# Editing a minibinder against a hydrogenase maturation protease

The target is a hydrogenase maturation protease from Pseudomonadota. Its binding site combines a largely hydrophobic helical surface with neighboring loops and several charged side chains.

Target sequence: MTTLVLGIGNTLLSDEGVGVHVISQLQALGNLPDNVTLMDGGTLSFILAGSIEDAENLIVIDAADLQCAPGTVQTFIGEDMDRFLGANRKFSVHEVGLLDLMAVAHLAGHLPVRRALIGIQPHLLDWGDAPSPAVAAAIPQACNMALNLIGEWQ

The starting design is a 92-residue helical minibinder: EAEKFLEILKEAWEKVKDDPEEARKYLEENEDELRKFYEDDDDDEDGFQGYIDELASNPSALYAAIFALLKGRFPEEGEEALSEIMESIINQ

Backbone model:
């Protein structure tokens, strides 16, 4: 039984990199169960499809438009994750998005049964190698929410 | 040309939904046509061969390869395919 914790984003674009910053903080904490893999997914690639398909549990951490104050953190589990992503497609010209990877995993019959998105409302998406203050302050909360899901899915 | 490339990808997409091995064979049978498209983009030769090697190693890589090509080269068709898949994932 494996859990993949995947952080997404570009750390050179301020709050867009928050998912990767949460992964870095989880890595620094250590003491995770042996069946948990932390992964810096960067700006995504179809190479990640295999990692997603191999996981029984998937936790994705990413900047998301929650239509809330910056730094708000919200978790979407299972079908709620699917609906949020479907209804709130990040409109981007990137070749690969999270929905594309989930679609591939679904076609292969290996979309993780337990899956969640921990979304963090961004404030600033311009060039910058650090999150805005509100989003930086949310990182510990996002870590705790990830740790809770990891524990629940053991 | 581009129209032939799109026709091959659309046919592969329809086949992969039913039988991934049939889609793989179809793409292999049309490899010469696929290479013509990549030869017009000389910088991708090593990338194309690496991509073919991934397809040979993993059926899930086949789904990813077809979908990535649609999304990257034919965005409207890629979005239609994504919408179909998301409808099957999302309960209404």

At the start, binder helix 4 lies against target F46 and the helix running through D100, V104 and L107. Binder helix 5 shares that target helix and also reaches target D82, R83 and R89.

Every structure and outcome here reflects a computed view of the interface, and none is a lab measurement. Each step applies a pair of script-chosen edits to the running best, so the effect of either edit alone is uncertain.

Step 1. A64W and M86F replace binder residues touching target V104 and L99, respectively. Predicted binding comes out weaker than for the starting design, which stays the running best. The variant has no reliable pose to inspect, but two bulky rings may crowd the interface.

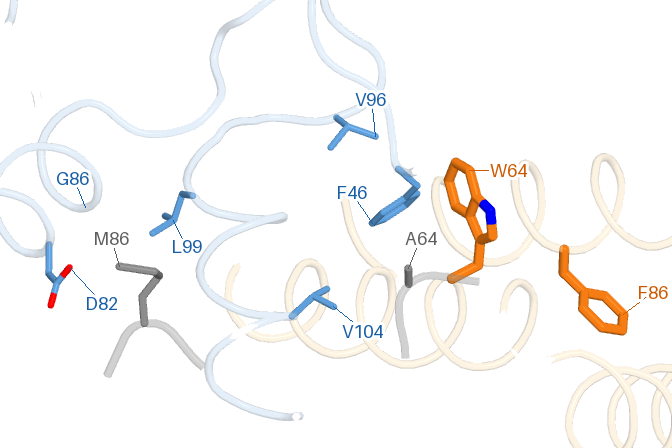
A64W and M86F near target F46, L99 and V104, with old side chains in gray, new ones in orange and target residues in blue. Dashes in these pictures mark polar contacts in a single prediction; a bond that most other predictions lack is treated as absent in the text.

Step 2. K36E reverses a charge in binder helix 2 that has no lasting target contact, while I89L changes a helix 5 residue resting on target D82, H106 and L111. The binder is expected to bind more tightly, and both edits carry forward. Leucine keeps the same partners, E36 finds no steady one, and binder S88 loses its hydrogen bond to target H106. These contacts do not explain the gain.

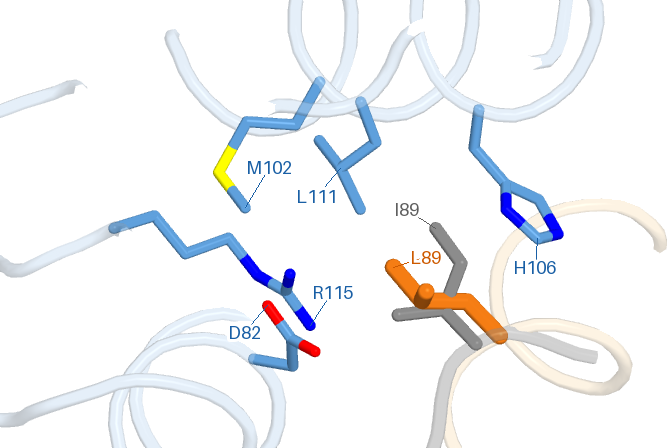
I89L beside target D82, H106 and L111.

Step 3. F67L removes a helix 4 ring lying against target D100 and V104, and I90Q replaces a residue grazing target D82 and R83. The predicted verdict is unfavorable, so the pair is dropped. No dependable pose emerges; leucine may be too small to cover the surface that phenylalanine does.

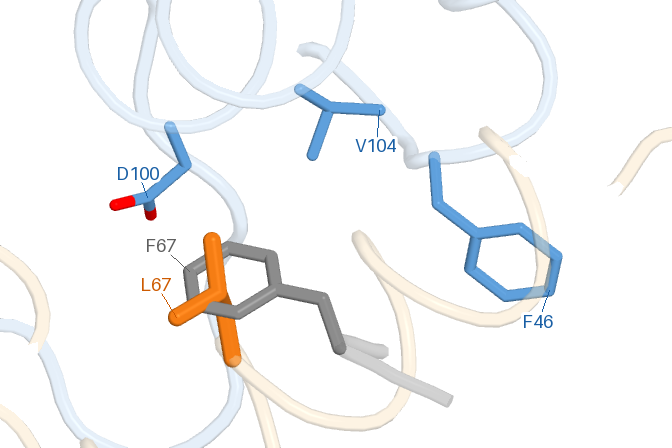
F67L with target F46, D100 and V104.

Step 4. G78A changes a helix 5 glycine with no steady partner, and L89I restores isoleucine against target D82, H106 and L111. The modelled interaction benefits greatly, making this the running best. A78 now meets target F91, and I89 keeps the same neighbors. Binder helix 2 also joins in: E36 hydrogen-bonds to target H94 and F37 settles against target F46 and H94. Meanwhile, binder W13 leaves target L107. Alanine may stabilize helix 5 and give the target ring a small surface to rest on, though its effect is not isolated.

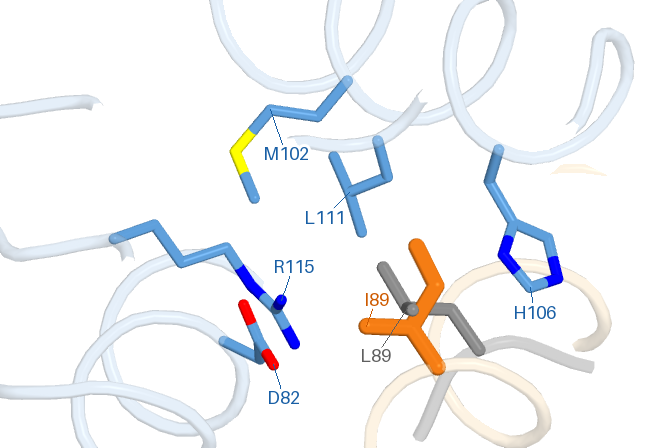
L89I among target D82, H106 and L111.

Step 5. A64V enlarges a helix 4 residue touching target F46 and V104, and S83D replaces a serine hydrogen-bonded to target R89. The predicted outcome is a gain of affinity, and both edits are kept. V64 adds target L101 to its contacts, while D83 forms a salt bridge with target R89. Fuller hydrophobic packing, the new charge pair or both could be responsible.

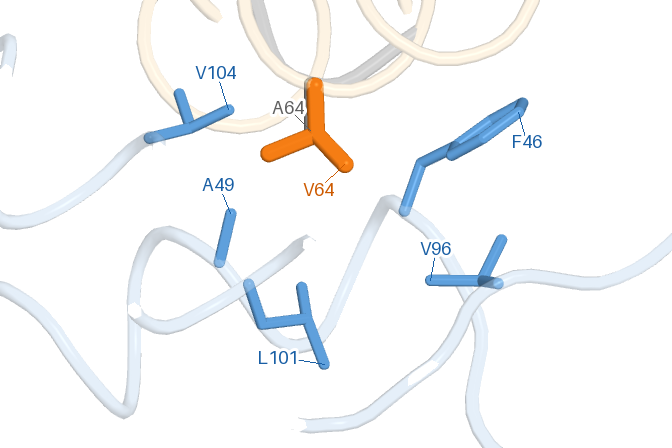
A64V facing target F46, L101 and V104.

Step 6. V64M lengthens the side chain against target F46, L101 and V104, while E79I replaces a binder glutamate that pairs with target R89 and leans on F91. The pair is predicted to be strongly affinity-reducing and is discarded. The pose is uncertain, but methionine may overfill the space, and isoleucine cannot form a salt bridge.

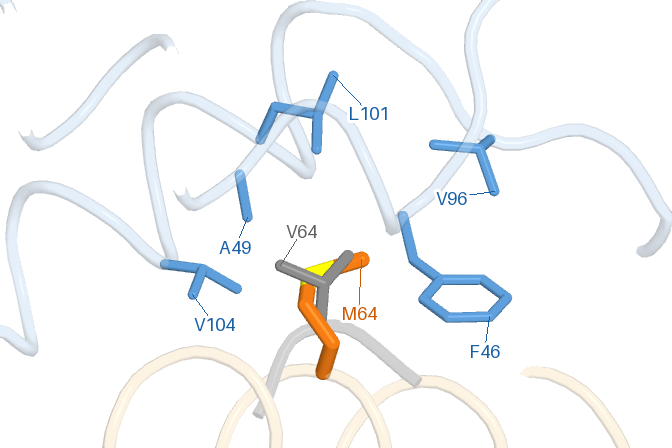
V64M with target F46, L101 and V104.

Step 7. E31K alters a helix 2 residue with no lasting target contact, and E39G a loop residue that brushes target T43. Computed binding comes out far weaker than for the running best, so neither stays. Neither new residue holds a target contact, although binder P75 now meets target F91. The contacts leave this large loss unexplained.

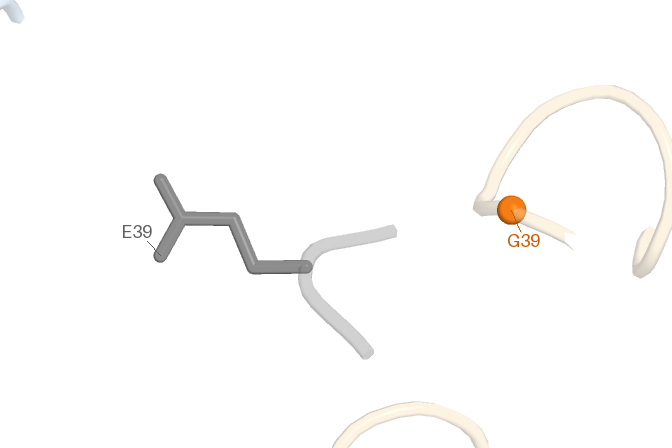
E39G, with the earlier binder laid onto the new pose and no target residue close enough to draw.

Step 8. E54W changes a helix 3 residue lying on target I47, and I89Q puts an amide where isoleucine meets target D82, H106 and L111. The binder is expected to bind much less tightly, and the running best stands. With no trustworthy pose, both tryptophan's bulk and lost hydrophobic packing at binder position 89 remain possible causes.

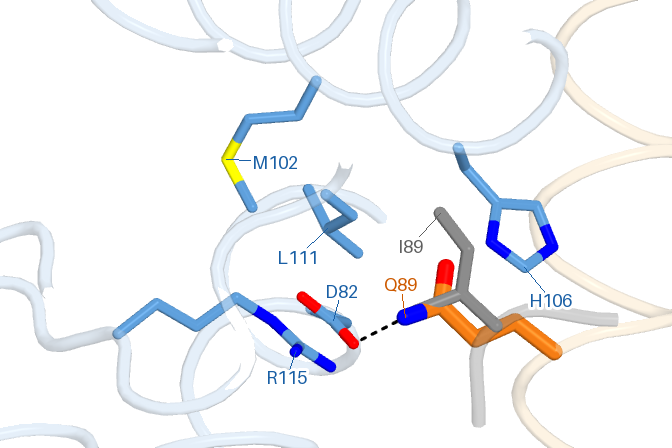
I89Q near target D82, H106 and L111.

Step 9. K71M and E79V remove two binder charges. K71 forms a salt bridge with target D100, hydrogen-bonds to the backbone of S92 and E95, and lies along F91 and V93; binder E79 engages target R89 and F91. The computed verdict is strongly unfavorable, and the edits are dropped. No clear pose results. Methionine resembles lysine's hydrocarbon stem but lacks its charged tip, so missing polar bonds at both positions are a likely cause.

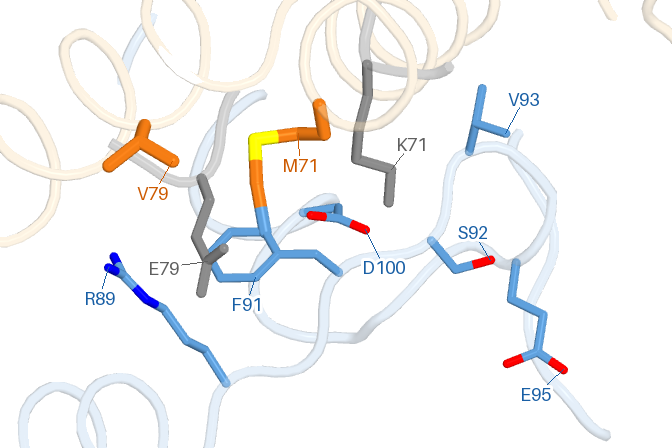
K71M and E79V with target R89, F91, S92, E95 and D100.

Step 10. S60L replaces a helix 4 serine that touches target A49 and hydrogen-bonds to E53, while I90Y changes a residue now resting on target E79, D82 and R83. The predicted interaction suffers badly, and neither edit is kept. The binder cannot be placed reliably. Leucine gives up the serine's hydroxyl, and either larger side chain may fit poorly.

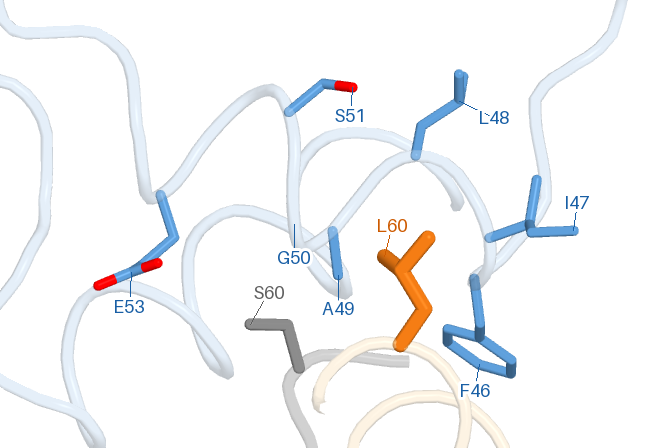
S60L beside target A49, G50 and E53.

Step 11. E36L replaces the glutamate bonded to target H94, and L82N a helix 5 leucine against target F91. The prediction is a loss of affinity, leaving the running best unchanged. L36 only skims H94, and N82 hydrogen-bonds to target D100, while binder K71 loses its bond to the backbone of target E95. The new bond may disturb the lysine's network without making up for the lost packing.

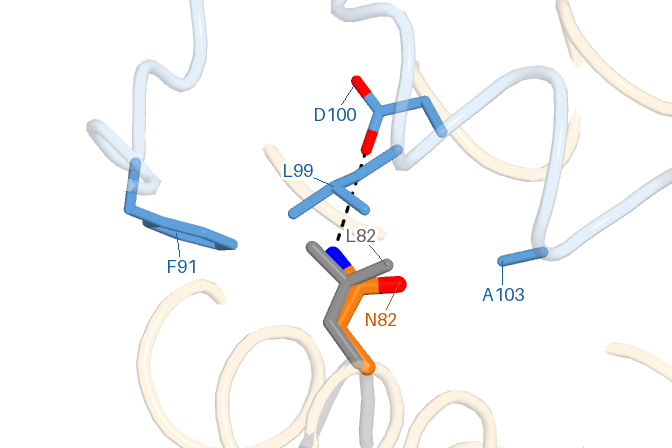
L82N with target F91, L99 and D100.

Step 12. F37G removes a ring nestled among target F46, H94, E95 and V96, and Y51F takes the hydroxyl off a helix 3 residue at the edge of target F46. The pair is modelled as strongly affinity-reducing and is set aside. There is no dependable pose, but glycine probably leaves a gap and may loosen helix 2.

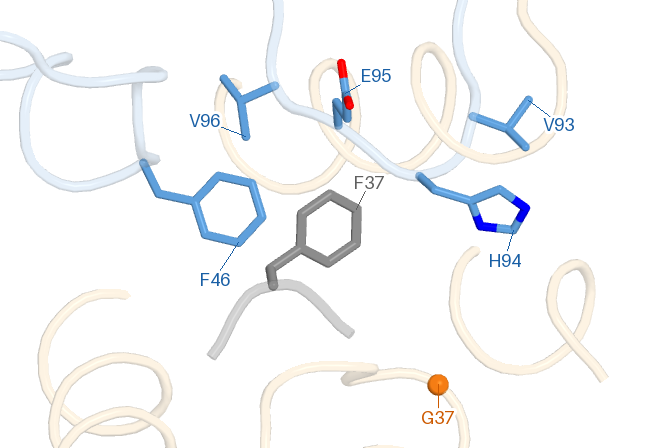
F37G laid onto the earlier design's pose, near target F46, H94, E95 and V96.

Step 13. E36Q neutralizes the partner of target H94, and F67Y adds a hydroxyl to the ring against target D100 and V104. Predicted binding comes out far weaker, so both are dropped. Y67 keeps those neighbors, reaches target F46 and hydrogen-bonds to D100, and binder W13 and K17 meet target L107. However, Q36 has no steady contact, and binder F37 loses target F46, H94 and E95. The added contacts apparently cannot offset the loosened hold of helix 2.

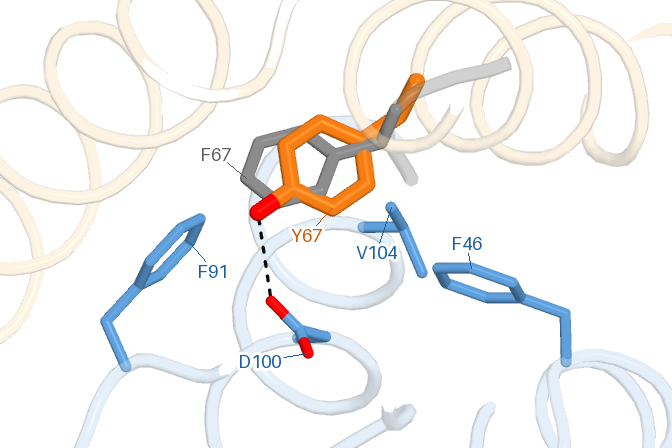
F67Y among target F46, D100 and V104.

Step 14. N58S changes a loop residue without a steady partner, and I90A shortens the side chain on target E79, D82 and R83. The binder is expected to bind far less tightly, and the edits are discarded. Neither new residue holds a contact. Binder F67 and K71 gain packing, but binder E36 and F37 both leave target H94, and F37 also leaves F46. Losing support at the end of helix 5 may shift the whole binder.

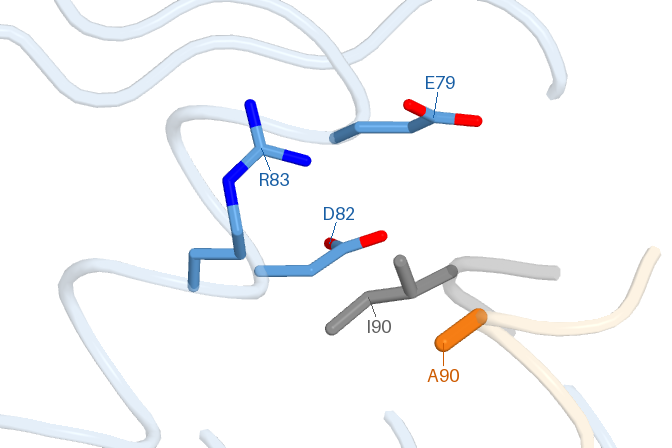
I90A beside target E79, D82 and R83.

Step 15. K71V replaces the lysine linking target D100 with the F91 to E95 loop, and E79L the binder glutamate against target R89 and F91. The predicted verdict is strongly unfavorable, so the running best holds. The pose is unresolved, but as in step 9, hydrophobic side chains probably cannot stand in for these salt bridges.

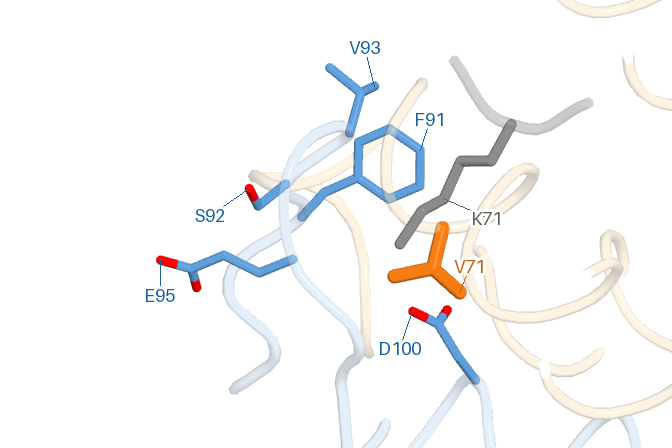
K71V laid onto the earlier design's pose, with target F91, S92, E95 and D100.

Step 16. F37Y adds a hydroxyl to the ring among target F46, H94, E95 and V96, while A78L enlarges a residue lightly touching target F91. The modelled interaction suffers severely, and neither edit carries forward. No reliable pose is available; one or both positions may lack room for extra atoms.

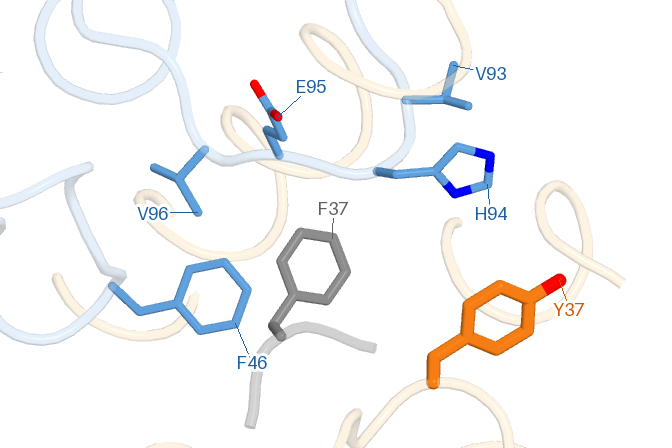
F37Y laid onto the earlier design's pose, beside target F46, H94 and V96.

Step 17. K71H swaps the lysine bonded to target D100, S92 and E95, and I89Q the isoleucine on target D82, H106 and L111. The pair is predicted to be strongly affinity-reducing and is dropped. The binder's placement is uncertain. Histidine, shorter and mostly neutral, probably cannot reproduce lysine's bonds, and glutamine offers less hydrophobic surface.

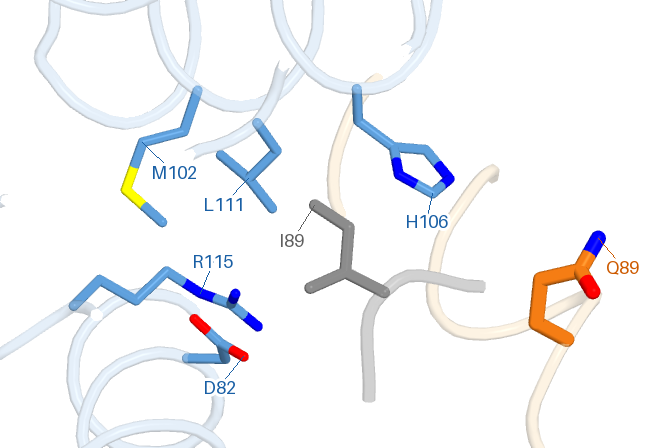
I89Q laid onto the earlier design's pose, near target D82, H106 and L111.

The overall best is the design from step 5, carrying K36E, A64V, G78A and S83D, with position 89 back at isoleucine. It is predicted to bind far better than the start, and its interface is modelled with confidence.

Final sequence: EAEKFLEILKEAWEKVKDDPEEARKYLEENEDELREFYEDDDDDEDGFQGYIDELASNPSALYVAIFALLKGRFPEEAEEALDEIMESIINQ

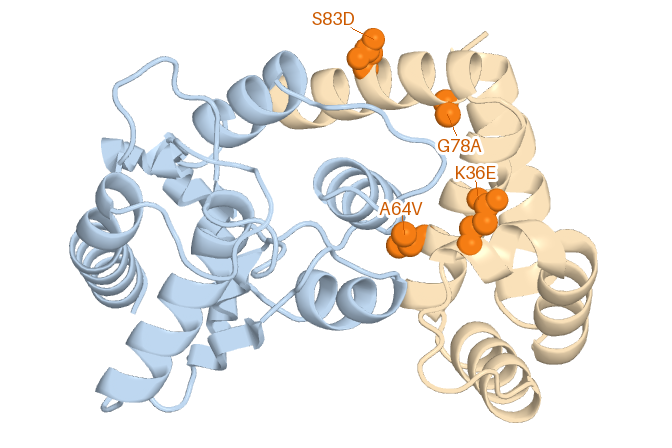
The final complex, with the target in pale blue, the binder in pale orange and side chains that differ from the start as orange spheres.

Against this target, the predictions favor a closely fitted hydrophobic center. Binder V64 sits against target F46, L101 and V104, flanked by the binder's own Y63 and F67. Binder F37 covers target F46 and the H94 loop, with binder E36 supplying a hydrogen bond alongside. On helix 5, the favored design has a small alanine at 78 and leucine at 82 by target F91, and branched hydrophobic side chains at 89 and 90 by target H106 and D82.

They also favor specific polar partners around that center: lysine at binder 71 for target D100 and the loop backbone, acids at binder 79 and 83 for target R89, and serine at binder 60 for target E53. With the caution that all edits come in pairs, the predictions argue against removing those charges, going larger than valine at binder 64, adding hydroxyls to the rings at 37 and 67, or making the packing residues at 37, 67, 82, 89 and 90 smaller or polar.